# Nanobody substitutions against a DinB-like protein

Target, a DinB-like domain-containing protein from Actinomycetota: MSEQLDLFDRHTNEFLDALALIPDIKRKISIGGEWSAAFIVHHTADVEVQFAARYLLLLGAENPPLIFFDENLYPDRLDYAGRTLSKSLAAIVGIRTMMSETLGKLQSADWDRTMTHGDGKTATLSRLVEKADGHIVSHTEQLRSLAALL

Starting nanobody (VHH): QVQLQESGGGLVQAGGSLRVSCAASGRPYFVNSMAWFRQAPGKEREFLAAMTDSGNEKYGDSVRGRFTISRDYAKNSVDLQLDGLRPEDTAVYYCAAIKRPKLSPDPDDYDYWGQGTQVTVSS

Folding the sequences together gives this model.
Amino acid sequence: MSEQLDLFDRHTNEFLDALALIPDIKRKISIGGEWSAAFIVHHTADVEVQFAARYLLLLGAENPPLIFFDENLYPDRLDYAGRTLSKSLAAIVGIRTMMSETLGKLQSADWDRTMTHGDGKTATLSRLVEKADGHIVSHTEQLRSLAALL
Amino acid sequence: QVQLQESGGGLVQAGGSLRVSCAASGRPYFVNSMAWFRQAPGKEREFLAAMTDSGNEKYGDSVRGRFTISRDYAKNSVDLQLDGLRPEDTAVYYCAAIKRPKLSPDPDDYDYWGQGTQVTVSS
Repeated sequence: MSEQLDLFDRHTNEFLDALALIPDIKRKISIGGEWSAAFIVHHTADVEVQFAARYLLLLGAENPPLIFFDENLYPDRLDYAGRTLSKSLAAIVGIRTMMSETLGKLQSADWDRTMTHGDGKTATLSRLVEKADGHIVSHTEQLRSLAALL
Repeated sequence: QVQLQESGGGLVQAGGSLRVSCAASGRPYFVNSMAWFRQAPGKEREFLAAMTDSGNEKYGDSVRGRFTISRDYAKNSVDLQLDGLRPEDTAVYYCAAIKRPKLSPDPDDYDYWGQGTQVTVSS
């Protein structure tokens, strides 16, 4: 719980540090069909929005449904190509710092609160936070790998 | 290049359980949806389960409720827990990956495939 939140905060900073390895002028470059840094930032921002909404729904209701999102549709429908990178980055930082504070005030029992998948399985708050945190860790490493190629 | 390697297959009694694992390597990281398929002799590849990089899950109708997909982001691996196994589940189990965060039951959407691991369920 508190160790999870210490890692959560560190992982936010590690994402920022990884992006900083890539000069602004190179952030739209795609190598070998891989995502550009800008694409990664936009994608990460939208997933963070979706997970924050899950945390709030779960904390504000008894066993609410987990709402599916298809992040594959976002790049075209939300125009990642024309989207301002700094705004997506601000969303990542703002959402994660707000959620770090919110989650840090919870009682141990709150971490065991659940929501229900469409298939009937349940997910705890603890598990959802782990998934979102693992997701940004994955994209941090993706940024580092991209930086090494640029 | 992403490389996928399955493990955990073997012989198990009907009603038993087995866990198959898929490890990805070749790049320090890749952002993909990962899926499990299976193929019995003389049949087409059958979709079992998929998980996006964001943790969204999809299951094939024939295995819903019996199989569970999970992902370990630190190990860059995906596992499929196979419960309530029947002789009809006997097949080669394949791990697949796609560079996009897409949940697809269509094997033609997947760019990378493992070599497969044999699961045999005895009566």

The target site spans helical surfaces around His43, Arg54, Glu71 and Lys131 to Ser145, plus loops bearing Glu34, Trp35 and Phe68. Numbering is sequential along each chain, not by an antibody scheme. All structures and binding outcomes here are computed, and none is backed by experiment.

Each variant is built on and compared with the incumbent, the best design so far. Substitutions are always in the binder.

## 1. p.Thr52Arg, p.Lys102Glu, p.Leu103Tyr

Binder Thr52 in CDR2 hydrogen-bonds to target Glu71. In CDR3, Lys102 grazes target Asn72 and Leu103 rests on target Phe68.

As a result of these substitutions, much predicted affinity is lost. No reliable complex emerges, so the variant is dropped. Arginine could complement target Glu71 in charge yet be too long to fit, though any of the three changes may be responsible.

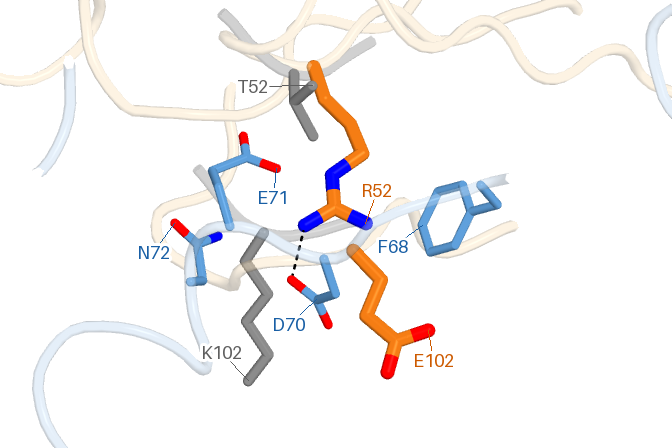
p.Thr52Arg and p.Lys102Glu near target Phe68, Glu71 and Asn72, with old side chains gray, new ones orange and target residues blue. In every panel, a dashed line is a polar contact in that particular model; the description keeps to bonds found in a majority of the models.

## 2. p.Ser54Ala

Binder Ser54 in CDR2 lies against target Val47 and Phe69 and hydrogen-bonds to target Glu71.

Think of p.Ser54Ala as neutral for predicted binding; the incumbent stays. Alanine keeps these neighbours and bonds to target Glu71 through its backbone, which may make the hydroxyl dispensable. Binder Asp53 no longer packs against target His135.

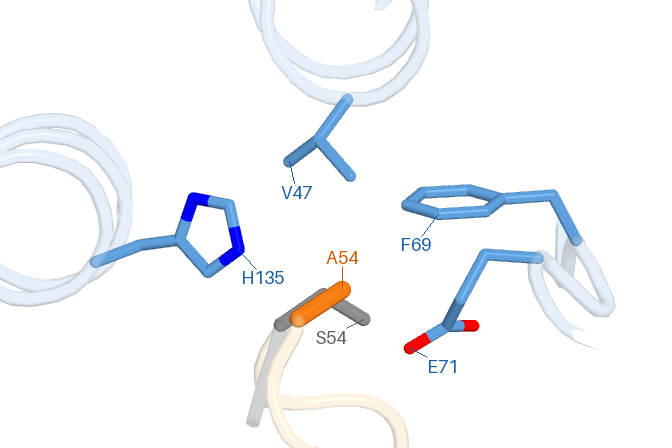
p.Ser54Ala with target Val47, Phe69, Glu71 and His135.

## 3. p.Asn56His

Binder Asn56 in CDR2 hydrogen-bonds to the target's Arg54, Glu71 and Phe69 backbone, and leans on its Phe68.

For p.Asn56His, predicted affinity is lower than the incumbent's. The binding mode becomes uncertain, and asparagine stays. Its compact amide donates and accepts hydrogen bonds in a geometry that an imidazole ring probably cannot copy.

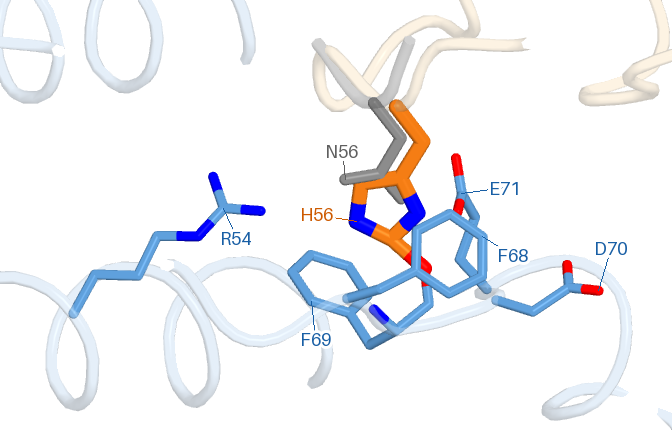
p.Asn56His with target Arg54, Phe68, Phe69 and Glu71.

## 4. p.Thr52Ser, p.Gly55Ala, p.Leu103Arg

Binder Thr52 bonds to target Glu71, the backbone of Gly55 in CDR2 bonds to target Lys131, and Leu103 meets target Phe68.

With these three changes, modelled binding suffers. The variant cannot be placed with confidence and is set aside. Losing threonine's methyl, adding one to glycine or putting a charge against an aromatic ring could each contribute.

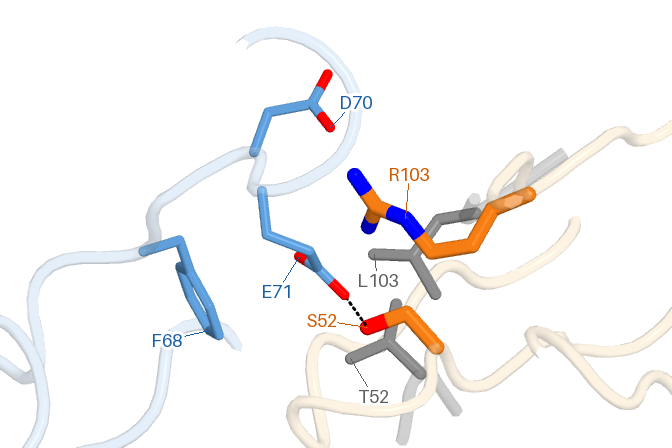
p.Thr52Ser and p.Leu103Arg with target Phe68, Asp70 and Glu71.

## 5. p.Arg27Ile, p.Thr52Lys, p.Asn56Tyr

Binder Arg27 in CDR1 just reaches target Leu149. Thr52 and Asn56 both bond to target Glu71, with Asn56 also engaging target Arg54, Phe68 and Phe69.

With these in place, predicted binding is far weaker than for the incumbent, which stays. No dependable pose is found. Larger side chains may disrupt the polar network around target Glu71, although a cost at binder position 27 cannot be excluded.

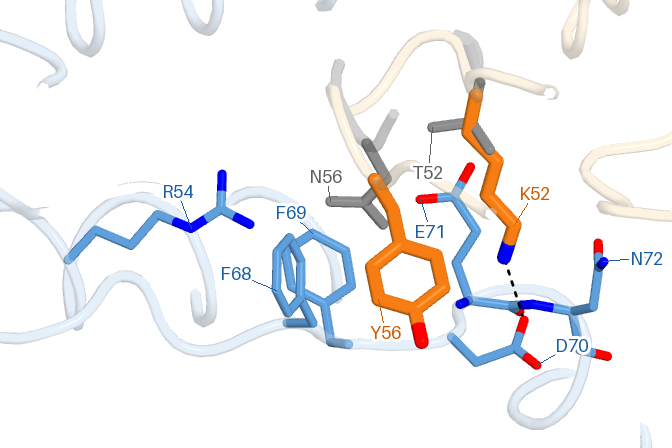
p.Asn56Tyr and p.Thr52Lys with target Arg54, Phe68, Phe69 and Glu71.

## 6. p.Pro101Tyr

Binder Pro101 in CDR3 nestles against target Trp35 and Glu71.

In this model, p.Pro101Tyr appears to leave the nanobody much worse at binding. The complex is poorly defined, and proline is retained. Proline both restrains the backbone and offers a compact surface to tryptophan; tyrosine probably sacrifices both advantages.

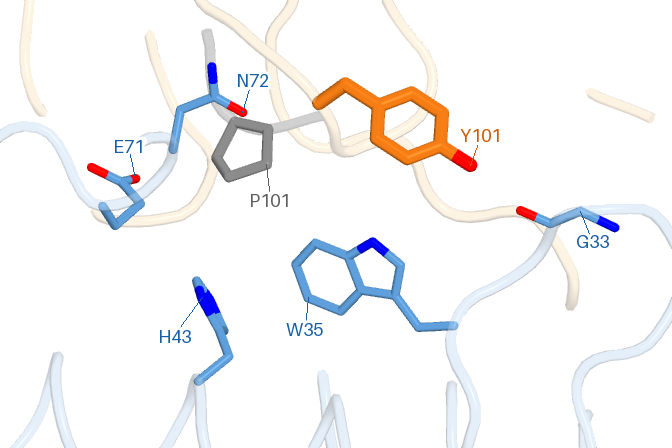
p.Pro101Tyr laid onto the earlier design's pose, with target Trp35, His43, Glu71 and Asn72.

## 7. p.Tyr29Trp, p.Asp53Glu, p.Pro101Val

Binder Tyr29 in CDR1 has no consistent partner. Asp53 in CDR2 hydrogen-bonds to target His43, His135 and His139, close to the likewise negative target Glu71. Pro101 contacts target Trp35 and Glu71.

These substitutions bring a large loss of predicted affinity. The variant finds no settled placement and is discarded. Removing proline is a plausible cause, but the longer acid or the bigger aromatic may also matter.

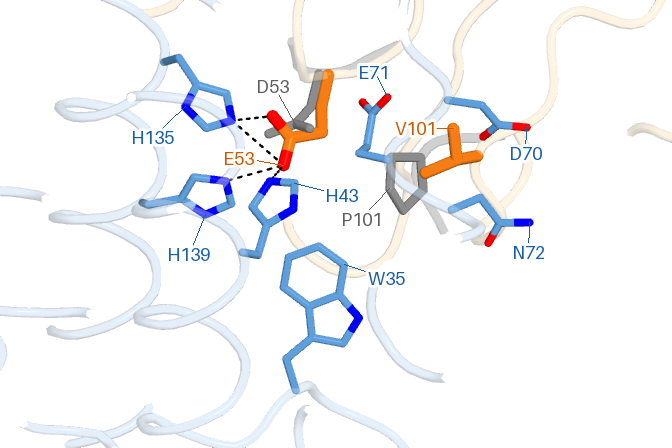
p.Asp53Glu and p.Pro101Val with target Trp35, His43, Glu71, His135 and His139.

## 8. p.Phe30Leu, p.Ser33Ala, p.Asp53Gly

Binder Phe30 and Ser33 in CDR1 make no lasting contact with the target. Asp53 bonds to the target's histidine cluster, beside its Glu71.

Think of this set as a predicted upgrade to binding; it becomes the incumbent. Binder Leu30 now meets target Glu34, Ala33 remains without a partner, and Gly53 only brushes target Lys131 and His135. Binder Tyr29 gains contact with target Ser145, while Ser54 trades target Phe69 for His135.

Relief of repulsion from target Glu71 may outweigh the lost hydrogen bonds, but no single substitution can be credited.

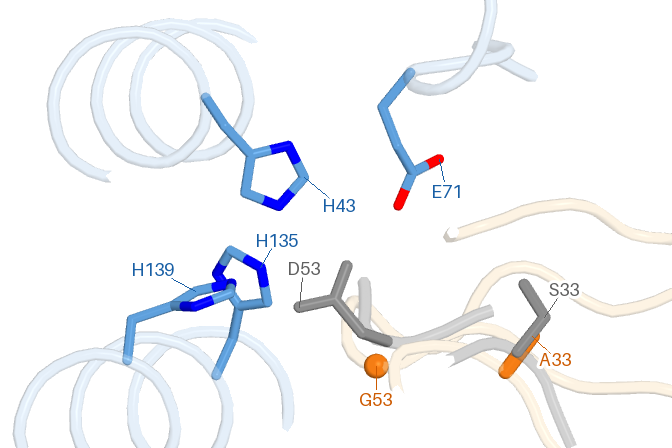
p.Asp53Gly and p.Ser33Ala with target His43, Glu71, His135 and His139.

## 9. p.Gly55Ser

Binder Gly55 hydrogen-bonds through its backbone to target Lys131.

The p.Gly55Ser variant has far lower predicted affinity than the incumbent. Its pose is unreliable, so glycine stays. This turn may need glycine's backbone freedom or lack room for a side chain, consistent with the alanine-containing variant 4.

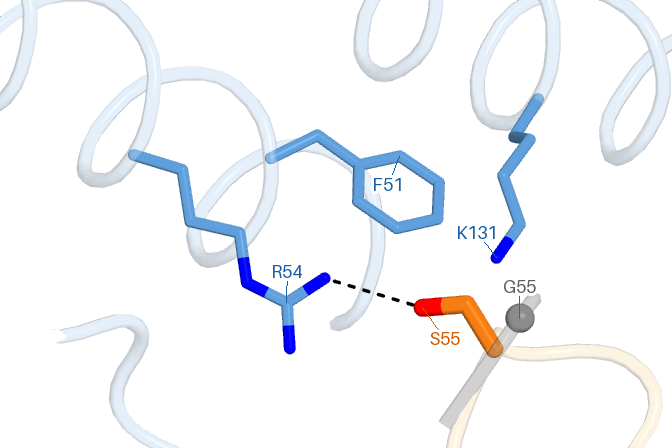
p.Gly55Ser with target Phe51, Arg54 and Lys131.

## 10. p.Tyr29Glu

Binder Tyr29 now lies along target Glu141, Gln142 and Ser145, hydrogen-bonding to the serine.

With p.Tyr29Glu, modelled binding improves greatly, and the variant becomes the incumbent. Glutamate keeps the same partners and the hydrogen bond. The contacts do not explain the gain, especially as it puts an acid beside target Glu141.

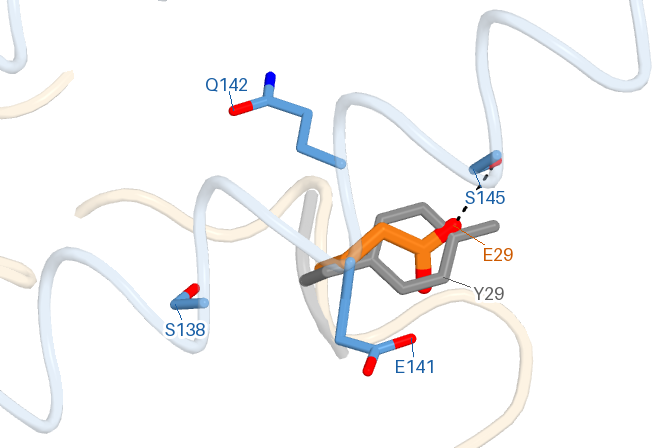
p.Tyr29Glu with target Ser138, Glu141, Gln142 and Ser145.

## 11. p.Glu57Lys

Binder Glu57 in CDR2 forms a salt bridge with target Lys131.

With p.Glu57Lys in place, predicted binding is much weaker than for the incumbent. No convincing complex results, and glutamate is kept. The charge reversal likely turns attraction to target Lys131 into repulsion.

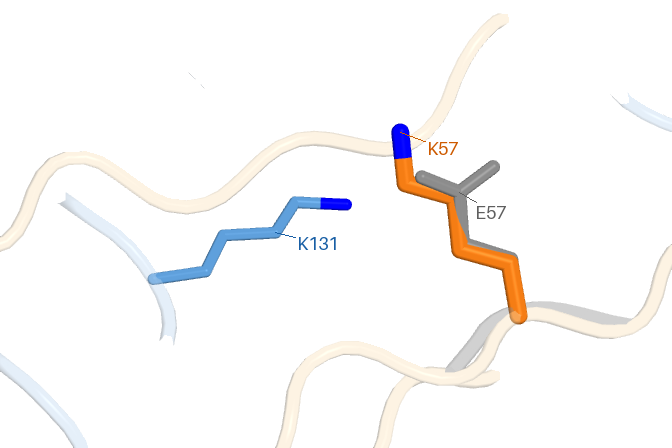
p.Glu57Lys laid onto the earlier design's pose, with target Lys131.

## 12. p.Arg100Ser

Binder Arg100 in CDR3 makes only glancing contact with target Asn72.

In this model, p.Arg100Ser appears to leave the nanobody no better or worse at binding, and it is not adopted. Serine skims the same target residue, suggesting that arginine's length and charge add little.

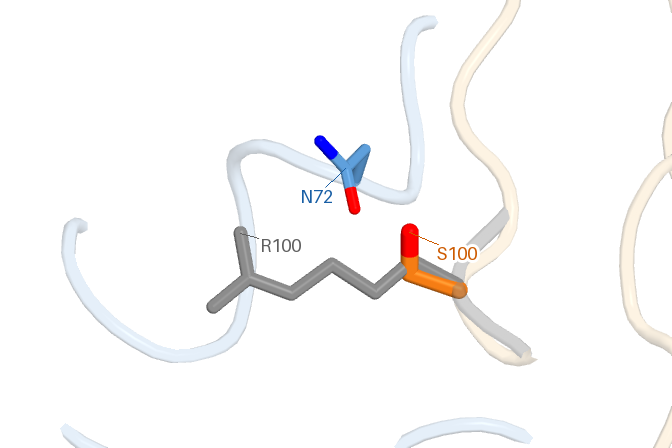
p.Arg100Ser with target Asn72.

## 13. p.Gly53Val

Binder Gly53 lies at the edge of contact with target His135.

As a result of p.Gly53Val, predicted affinity is gained, making this the incumbent. Valine sits against target His135, although binder Thr52 stops packing against target Glu71. A small nonpolar side chain probably fills the space left by aspartate without restoring its charge.

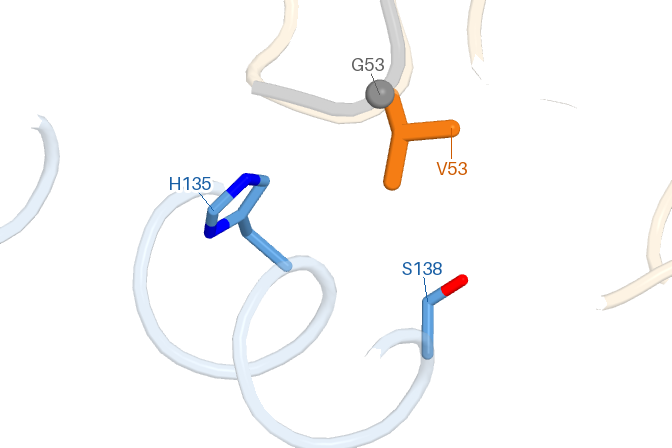
p.Gly53Val with target His135 and Ser138.

## 14. p.Pro101Val

Binder Pro101 now contacts target Trp35, Glu71 and Asn72.

Think of p.Pro101Val as a severe downgrade to predicted binding. The model cannot settle on a pose, and proline remains. Valine is similar in size and also nonpolar, so proline's ring shape and backbone restraint are probably what count. This change alone could account for variant 7.

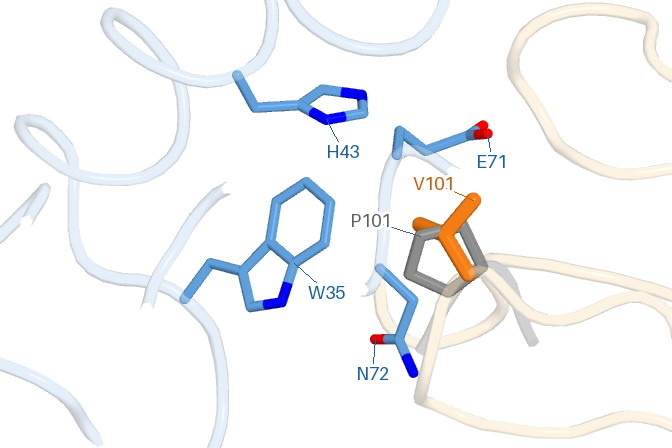
p.Pro101Val with target Trp35, His43, Glu71 and Asn72.

## 15. p.Arg27Gly

In the incumbent, binder Arg27 forms a salt bridge with target Glu34 and a hydrogen bond with target Ser145.

For p.Arg27Gly, predicted affinity is far below the incumbent's. Placement becomes doubtful, and arginine stays. Glycine can supply neither side-chain interaction and may also loosen CDR1. A residue that starts out peripheral seems to have become an anchor.

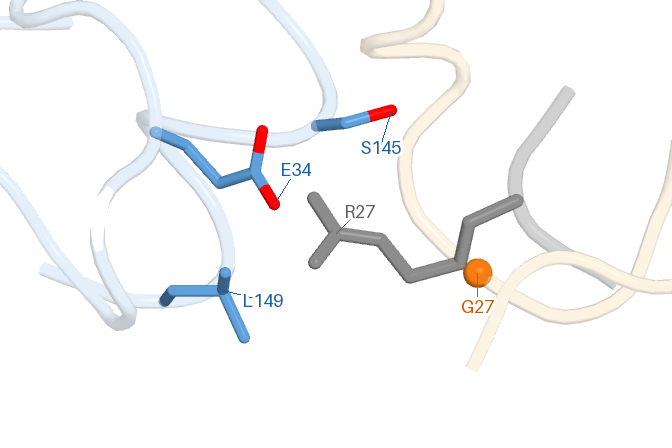
p.Arg27Gly with target Glu34, Ser145 and Leu149.

## 16. p.Leu30Asn, p.Asn32Tyr, p.Leu103Ser

Binder Leu30 and Asn32 in CDR1 rest against target Glu34 and Trp35 respectively, and Leu103 against target Phe68.

On this combination, modelled binding suffers badly. It yields no trustworthy complex and is dropped. Replacing both leucines removes nonpolar surface, while tyrosine may crowd target Trp35; these effects cannot be separated.

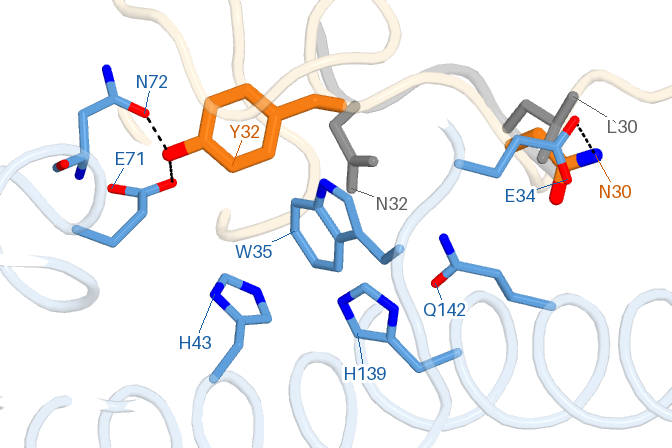
p.Asn32Tyr and p.Leu30Asn with target Glu34, Trp35, His43 and Gln142.

## 17. p.Glu29Asp, p.Tyr59Leu, p.Arg100Lys

Binder Glu29 contacts target Glu141 and Gln142 and bonds to target Ser145. Tyr59 in CDR2 hydrogen-bonds to target Lys121, and Arg100 now does so to target Asn72.

With these in place, predicted binding is about the same as for the incumbent, which stays. Binder Asp29 keeps target Glu141 and Gln142 but loses Ser145, as does binder Arg27. Leu59 merely skims target Asp119, and Lys100 target Asn72. The lost hydrogen bonds appear dispensable, unless the changes offset one another.

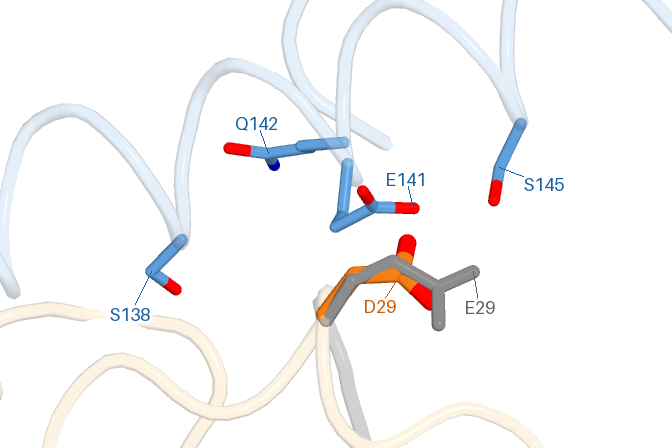
p.Glu29Asp with target Ser138, Glu141, Gln142 and Ser145.

## 18. p.Arg100Asn

Binder Arg100 hydrogen-bonds to target Asn72.

In this model, p.Arg100Asn appears to leave binding essentially unchanged, and the incumbent stands. Asparagine bonds to target Trp35 instead. Together with the serine and lysine variants, this suggests a position that accepts varied polar side chains.

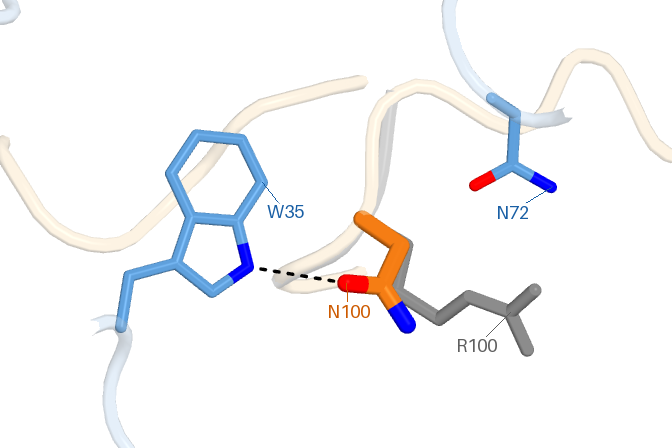
p.Arg100Asn with target Trp35 and Asn72.

## The final design

The best design is variant 13, which carries p.Tyr29Glu, p.Phe30Leu, p.Ser33Ala and p.Asp53Val relative to the start. It is predicted to bind far better than the starting nanobody, with a confidently modelled interface.

Final sequence: QVQLQESGGGLVQAGGSLRVSCAASGRPELVNAMAWFRQAPGKEREFLAAMTVSGNEKYGDSVRGRFTISRDYAKNSVDLQLDGLRPEDTAVYYCAAIKRPKLSPDPDDYDYWGQGTQVTVSS

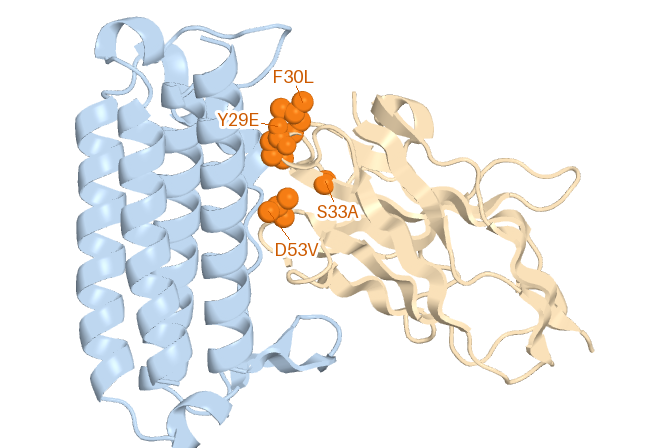
The whole final complex, with the target pale blue, the binder pale orange and side chains that differ from the start as orange spheres.

## What this target wants from a binder

The predictions favor a compact CDR2. Binder Asn56 supplies an amide to target Arg54, Glu71 and the Phe69 backbone, and Gly55 approaches target Lys131 without a side chain. Position 54 accepts serine or alanine. Position 53 does best with valine against target His135; an acid there, though able to bond to the histidines, lies close to target Glu71.

In CDR3, the predictions favor Pro101 against target Trp35, while position 100 tolerates several polar residues. In CDR1, they favor Arg27 opposite target Glu34, and Glu29 over tyrosine along the target's Glu141 to Ser145 helix; aspartate also serves in one combination. Keeping binder Leu30, Asn32, Thr52 and Leu103 is prudent, though these are only changed alongside other positions.

The changes to avoid, by these predictions, are replacing binder Pro101, stripping the side chain from Arg27, adding one at Gly55 and putting a ring at position 56. Lysine at 57 is also disfavored, even though the final model shows binder Glu57 near target Asp119 and no longer bridged to target Lys131.